# Side-chain changes in a minibinder against a DUF4440 domain-containing protein

The starting design was a helical minibinder of 93 residues that lay with its second and third helices against the target, a DUF4440 domain-containing protein from unclassified Acidobacteriota. All structures, and every effect of a change on binding, were computed rather than measured.

Target sequence: MIPTRRSFPTVRRLAACLVAAGLAACSSRPSETEPPAAATHGASAADLAAIGRIHQEYVAAHNASDADRLMALWTDDAVLMPMDEPAIVGRQAIKEHYEEFFDQNPSEITLEPVETRVAGDWAFERIQVTVTLPGGKQENRHADVKYLWILQRQADGSWKIARAIYNLDGNIDDEEGVSA

Starting design: MLRLFGRDDPEDLERRLARFIPFAYPILERRVKIIRFLAGDDIDPEDLLARLAPFMEKQFGSVLERNPDLDPEEAERVIADFLAAFGAYLRRR

A model of the two together, with the target as the first chain:
């Protein structure tokens, strides 16, 4: 088990190059004068406010069972990936999905963003959604749903949902310990 | 699990679909709990099955799309038999 001379020098040179590049990047990168974390977060106050308005409008449109209003928040080529279903591609197909849902399943949601990151014209969010029945029926029953949104900045500076995936946290009925 | 109506080559169709059916039961049970949450625990079984059928058609539609050599009419018949058996399973629970 004697490594060849070629392997050792090559590996050492690559490692040294990566370390040297990393140290130079660290010297520039740890520029405490420039807050790369703020630039890495990439979020202006305007961006955070615009994304916050998407949250508020999403809740309002959902709780009004208004599919047209809800679809205004999505890009034309958006994709929804519901739990246990094939992906739904395109705003029109997503609209039809929500129209069917609202026709049969009135429900109310709340939405709490857990994490929002902006990077250029893209953002992602982890979101906690709680689903309840209208009118407070079955007071202690709720469903917790976790979402990942990918949002895209539009040419006019607004934001829209480009991708969404969700699944349950498994708390529809804790008595059986089975997620629904 | 799956009742197969023999039409052409029922054993071959059952064998080819059997790879997908075992994953359907847990998904269907989860969907039933969602339906009962939204519509009520006492939802009539016929109404529950009517809500479940379009969901199942989406699931098998995806399978049929990925397996174009399956006969769609025979697959639909197998799906209908599966839903009937699953409905009987639900009524016993």
């Amino acid at each position: 088990m004697i490594p060849t001379r070629r392997s050792f020098p090559t590996v050492r040179r690559l490692a040294a190059c990566l370390v040297a590049a990393g140290l130079a990047a660290c010297s520039s990168r740890p520029s405490e004068t420039e807050p790369p974390a703020a630039a890495t977060h990439g979020a202006s106050a305007a961006d955070l406010a615009a994304i916050g308005r998407i949250h508020q409008e999403y809740v309002a449109a959902h709780n009004a069972s208004d599919a047209d209003r809800l679809m205004a928040l999505w890009t034309d080529d958006a994709v929804l990936m519901p739990m246990d279903e094939p992906a739904i591609v395109g705003r029109q197909a997503i609209k039809e999905h929500y129209e069917e849902f609202f026709d049969q399943n009135p429900s109310e949601i709340t939405l709490e963003p857990v994490e929002t990151r902006v990077a250029g014209d893209w953002a992602f969010e982890r979101i906690q959604v709680t689903v309840t029945l209208p009118g407070g029926k079955q007071e202690n029953r709720h469903a917790d749903v976790k979402y990942l949104w990918i949002l895209q900045r539009q040419a006019d500076g607004s934001w829209k949902i480009a991708r969404a995936i969700y699944n349950l946290d498994g708390n529809i009925d804790d008595e059986e310990g089975v997620s629904a | 699990m799956l009742r197969l109506f023999g039409r052409d080559d029922p054993e071959d169709l059952e064998r080819r679909l059997a790879r997908f059916i075992p994953f359907a039961y847990p998904i269907l049970e989860r969907r039933v709990k969602i339906i009962r949450f939204l519509a009520g625990d006492d939802i009539d079984p016929e109404d529950l099955l009517a809500r479940l059928a379009p969901f199942m058609e989406k699931q098998f539609g995806s399978v049929l799309e990925r397996n174009p050599d399956l006969d769609p009419e025979e697959a639909e018949r197998v799906i209908a038999d599966f839903l009937a058996a699953f409905g009987a399973y639900l009524r016993r629970r």

The binder's Ile27 and Phe55 rested against an acidic target loop containing Asp84 and Glu85. Binder Arg30 formed a salt bridge with Asp84, while Arg31 and Lys58 paired with Glu85. Farther along helix 2, Ile34, Phe37 and Leu38 covered a largely hydrophobic patch of the target.

## The acidic loop and the polar contacts

The first variant, R30K with R51Y, was a large predicted loss for binding and could not be placed reliably on the target. Binder Arg30 had lain against target Met83 while pairing with Asp84, and Arg51 in helix 3 had hydrogen-bonded to target Asn105 and the Gln104 backbone. Lysine keeps the charge, but neither replacement offers arginine's broad hydrogen-bonding group, which may have mattered at either site.

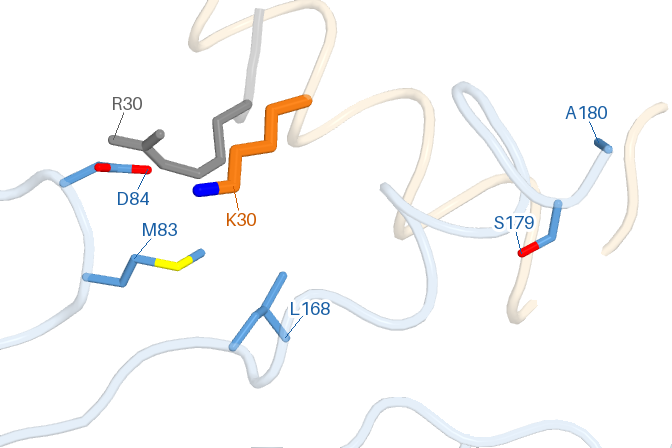
R30K near target Met83, Asp84 and Leu168, with the old side chain gray, the new one orange and target residues blue. These views use one predicted model apiece and draw its polar contacts as dashes; the text counts only contacts that most of the models share.

With R30N, K33Y, F37E and Q59Y, the modelled association deteriorated sharply, leaving no dependable binding position. Binder Phe37 had nestled among target Val131, Leu133, Arg141, His142, Ala143 and Ile172, where a charged glutamate would probably be costly to bury. The changes also put at risk the binder's Arg30 salt bridge, its Gln59 hydrogen bond to the Asp84 backbone and its faint Lys33 contact with Ile172.

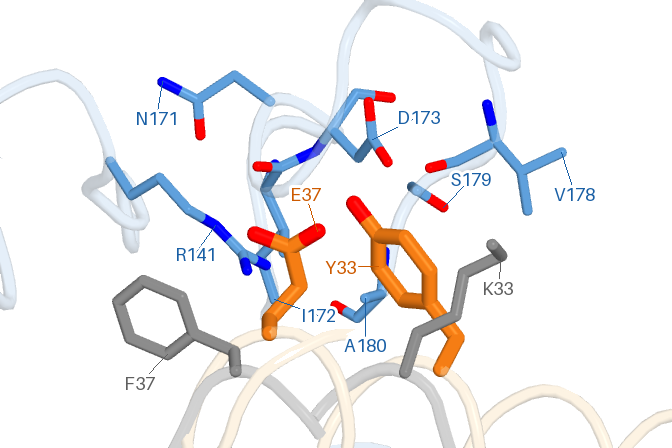
F37E and K33Y, laid onto the earlier design's pose, near target Arg141, Ile172 and Asp173.

The combination of R31I, F37Y, R51Y and K58G was a steep predicted regression from the starting design, with no credible complex. It removed both of the binder's salt bridges to target Glu85, replaced the hydrogen-bonding Arg51 and added a hydroxyl to the ring at position 37. Any of these could have contributed.

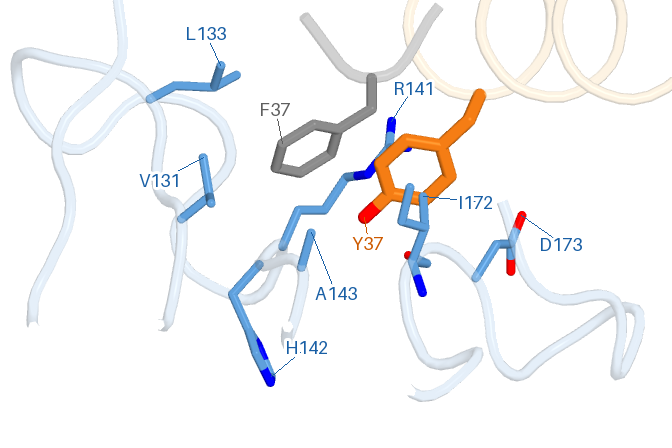
F37Y, laid onto the earlier design's pose, among target Val131, Leu133, Arg141 and Ile172.

R30S with R51M brought predicted affinity down, though less drastically, and the binder's placement was again uncertain. Serine is presumably too short to reach target Asp84, and methionine cannot donate the hydrogen bonds that binder Arg51 had made.

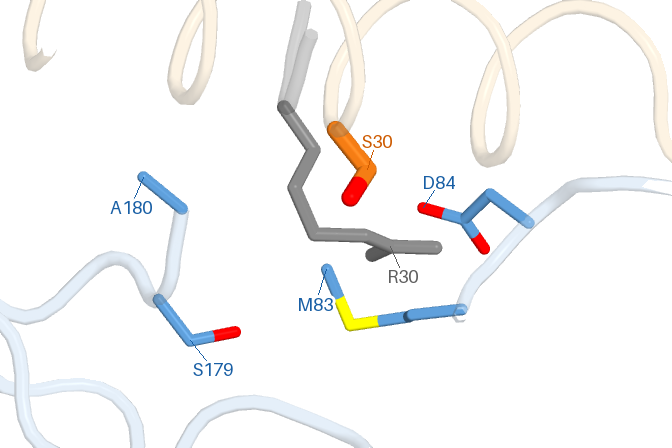
R30S, laid onto the earlier design's pose, beside target Met83 and Asp84.

## Helix 2 and the hydrophobic patch

Together, I34D, F37V, L38I and K58Y were a heavy loss for computed binding and gave no trustworthy arrangement. Binder Ile34 had contacted target Leu168, and binder Leu38 had met Phe101 and Asn105. A charge at position 34 and a smaller side chain at 37 probably suited this patch poorly, while tyrosine at 58 could not keep the salt bridge to target Glu85.

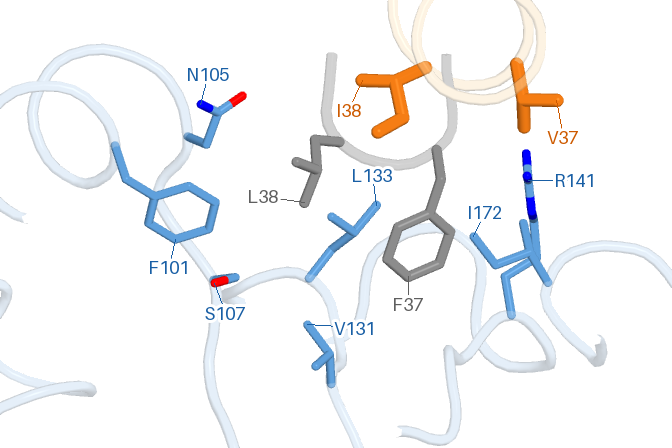
F37V and L38I, laid onto the earlier design's pose, near target Phe101, Asn105, Val131 and Leu133.

With L38F and E46A, the predicted association improved. The binder shifted, and Phe38 kept leucine's contacts with target Phe101 and Asn105 while also reaching Ser107 and Val131. Binder position 46, in helix 3, made no consistent contact before or after, so fuller coverage by the ring was the likelier cause, though it was not tested alone. This variant became the working design.

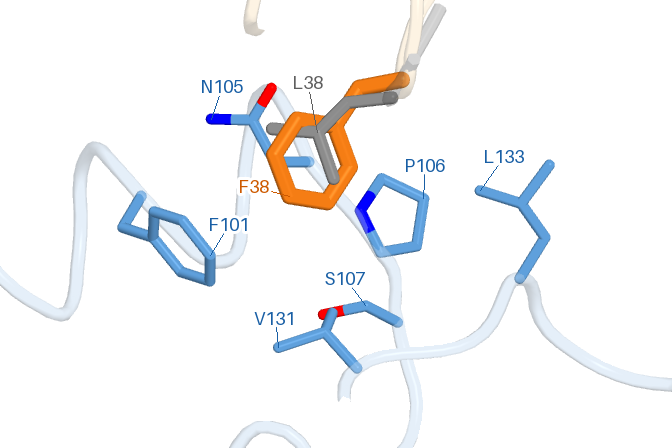
L38F among target Phe101, Asn105, Ser107 and Val131.

The variant carrying R30Q, R31F, F38Y and R51P fell far behind the working design in predicted binding and found no reliable position. It gave up the arginines that had engaged target Asp84, Glu85 and Gln104. Proline may also have distorted helix 3, so the added hydroxyl at binder position 38 could not be judged separately.

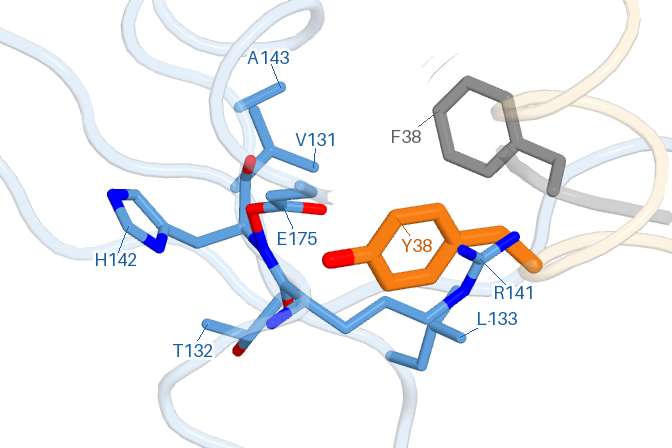
F38Y, laid onto the earlier design's pose, near target Val131, Leu133 and Ala143.

I34L, F37Q, F38L and Q59R lowered the expected affinity. In the shifted complex, binder Leu34 still met target Leu168, and binder Arg59 kept the backbone hydrogen bond to Asp84 while lying against it. However, binder Gln37 only grazed Arg141, His142 and Ala143, and binder Leu38 only brushed Leu133 and Ala143. Looser packing without the two rings was a plausible cause.

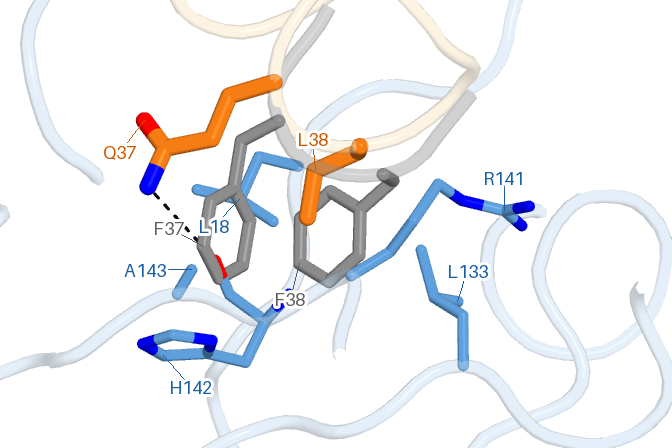
F37Q and F38L near target Leu133, Arg141 and Ala143, with the old binder laid onto the new pose.

F38L with Q59R was a predicted loss for binding. The binder moved, and Leu38 retained only target Asn105 from the ring's former contacts. Binder Arg59 preserved the hydrogen bond to the Asp84 backbone, but Arg51 lost its bond to target Gln104.

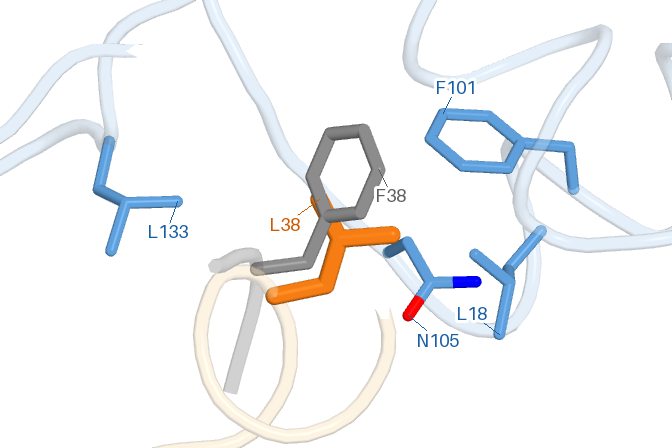
F38L near target Phe101, Asn105 and Leu133, with the old binder laid onto the new pose.

With R30Y, K33R, F38L and D41T, the computed association worsened greatly, and no clear binding mode emerged. Besides removing the Phe38 ring, the changes took away the salt bridges from binder Arg30 to target Asp84 and from binder loop residue Asp41 to target Arg141. K33R conserved the charge that paired with target Asp173 in the working design.

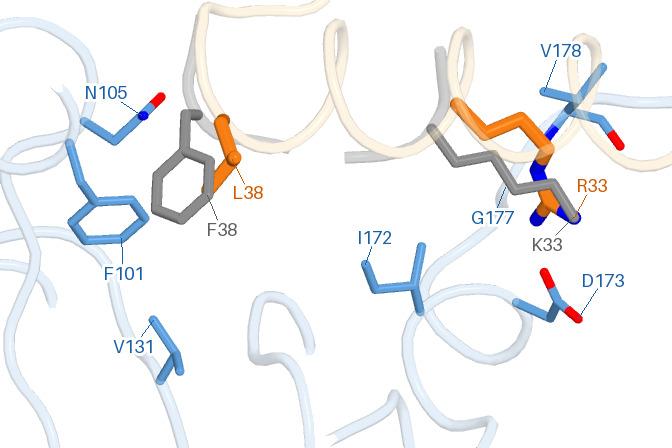
F38L and K33R, laid onto the earlier design's pose, near target Phe101, Asn105, Ile172 and Asp173.

F38L with E74D was a predicted regression from the working design. Binder position 74, in helix 4, had no lasting target contact with either side chain, whereas Leu38 again kept only target Asn105 as the binder shifted. Because Ala46 was still present, this supported the Phe38 ring as the source of the earlier gain.

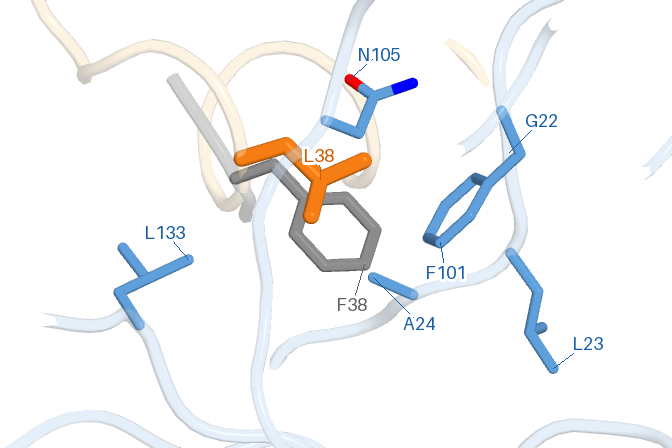
F38L beside target Phe101, Asn105 and Leu133, with the old binder laid onto the new pose.

R30K, G40A, D41L and K58M sent predicted affinity sharply down and left the complex poorly defined. Neutral side chains at binder positions 41 and 58 could not form salt bridges with target Arg141 and Glu85, and lysine may not have reproduced Arg30's fit against target Met83 and Leu168. Binder Gly40 had made no regular contact, but may have helped its loop turn.

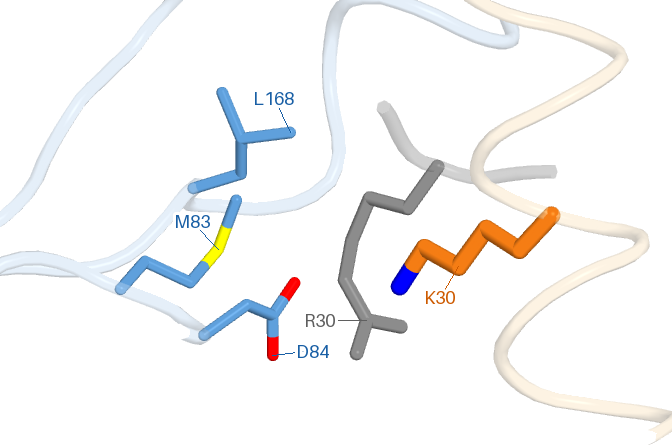
R30K, laid onto the earlier design's pose, near target Met83, Asp84 and Leu168.

I34V with F37V was a large loss for modelled binding, with no dependable placement. Both binder positions stayed hydrophobic but became smaller. This suggested that reaching target Leu168 and covering the surface around Val131, Leu133 and Ile172 depended on size and shape as well as nonpolar character.

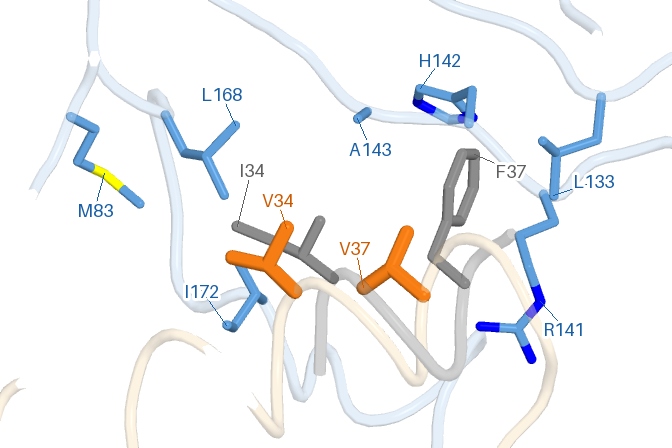
F37V and I34V near target Leu133, Ala143, Leu168 and Ile172.

## The interface rim and the adjoining core

With K33R, R36Y, K58R and Q59R, the predicted association improved greatly. In the repositioned binder, Arg33 kept the salt bridge to target Asp173 and lay against that residue instead of Ile172, which binder Ile34 now reached. Arg58 retained the pairing with target Glu85, and Arg59 added packing against Asp84 and Glu85 to the existing backbone hydrogen bond. Binder Arg51 also regained its bond to target Asn105. Tyr36 only skimmed target Arg141, where Arg36 had made a backbone hydrogen bond.

Arginine's reach and flat, charged tip plausibly suited these acidic sites, but no single change could be credited. All four were carried into the working design.

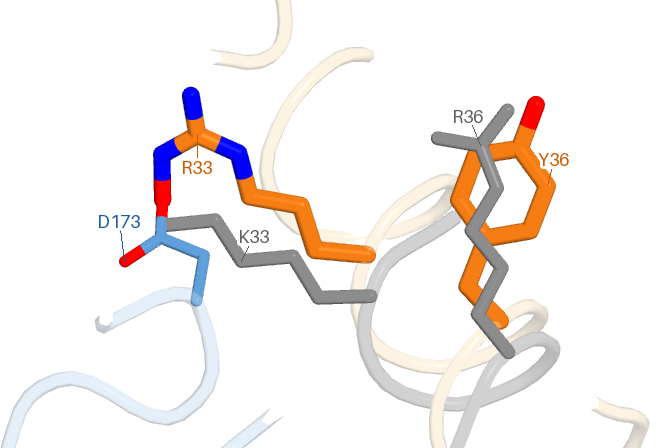
K33R and R36Y with target Asp173, the old binder laid onto the new pose.

F37S with R66K was a major predicted step back from the working design. Binder Ser37 made only a backbone hydrogen bond to target Arg141 in place of the ring's extensive packing. As the binder shifted, its Phe38 picked up target Leu133, but its Ile34 lost Ile172. Binder position 66, in helix 3, had no stable contact in either form, making the missing ring the more likely cause.

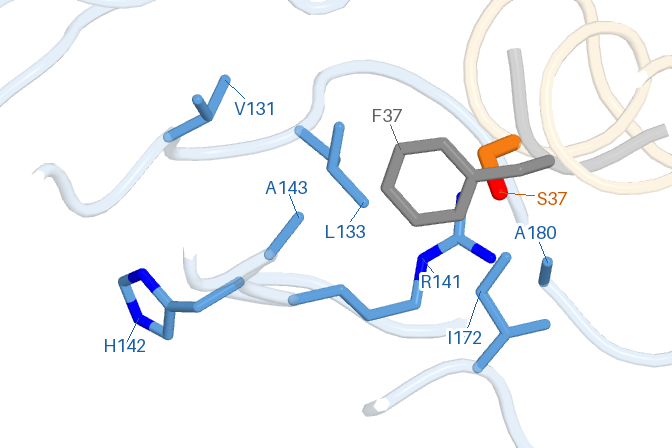
F37S among target Val131, Leu133, Arg141 and Ile172.

F38L, D41W, R59F and V63L reduced computed affinity steeply and produced no convincing complex. Binder Asp41 and Val63 had no persistent target contacts in the working design. The likelier causes were the smaller side chain at position 38 and a phenylalanine at 59 whose ring could not hydrogen-bond to the target's Asp84 backbone.

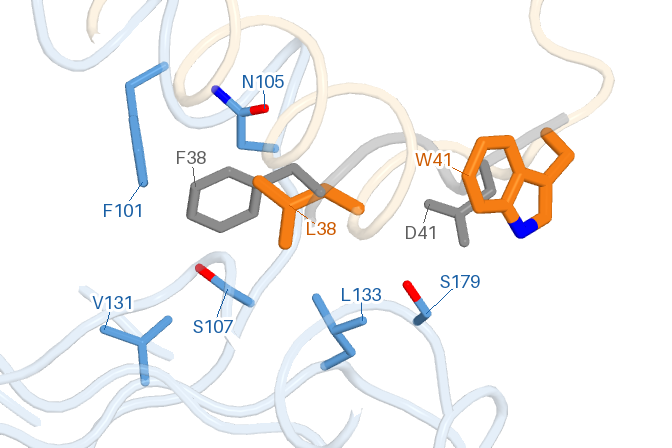
F38L and D41W, laid onto the earlier design's pose, near target Phe101, Asn105, Val131 and Leu133.

L64I with R66Y was a large predicted loss for binding, and the binder could not be positioned with confidence. In helix 3, Leu64 had made only glancing contact with target Phe8, and Arg66 had made none consistently. The contacts did not explain this result.

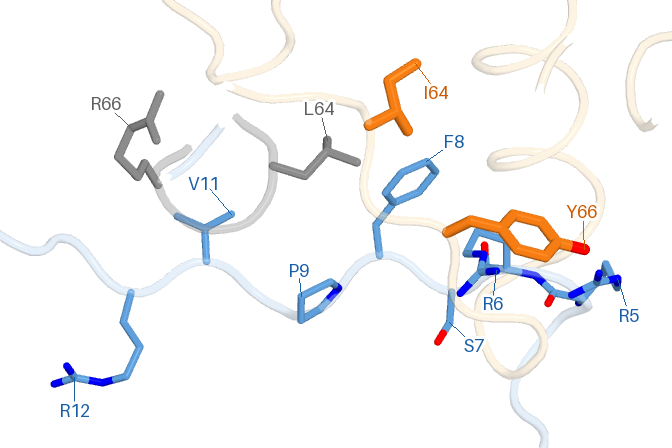
L64I and R66Y, laid onto the earlier design's pose, near target Phe8, Val11 and Arg12.

## The whole interface

The best design overall carried L38F and E46A together with K33R, R36Y, K58R and Q59R. It was predicted to bind far better than the starting design, and its interface was modelled with confidence.

Final design: MLRLFGRDDPEDLERRLARFIPFAYPILERRVRIIYFFAGDDIDPADLLARLAPFMERRFGSVLERNPDLDPEEAERVIADFLAAFGAYLRRR

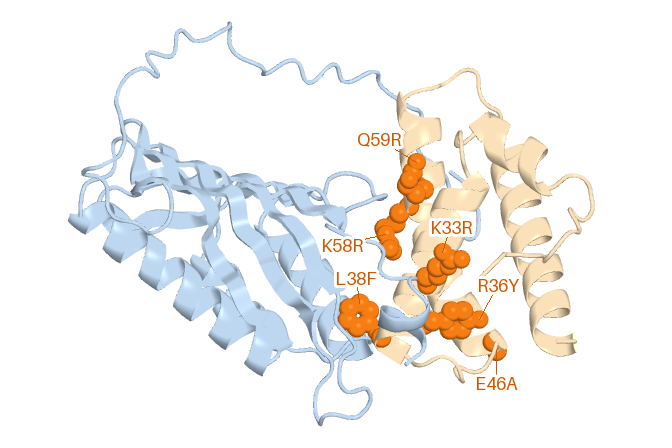
The final complex, with the target pale blue, the binder pale orange and side chains that differ from the start as orange spheres.

The predictions favored phenylalanines at binder positions 37 and 38, covering the target patch around Phe101, Val131, Leu133 and Ile172, with isoleucine beside them at 34. Around that core they favored long, positively charged side chains: arginines at 30, 31, 58 and 59 for target Asp84 and Glu85, at 33 for Asp173, and at 51 for hydrogen bonds to Gln104 and Asn105. Binder Ile27 and Phe55 also lay against the acidic loop but were never varied.

The evidence was clearest for the two rings, since the interface arginines changed only alongside other contacting residues. The predictions argued against smaller or polar side chains at 37, a return to leucine at 38, and combinations that replaced Arg30 or Arg51 or removed positive charge facing the acidic loop. They also favored caution around binder positions 64 and 66, despite the sparse contacts there.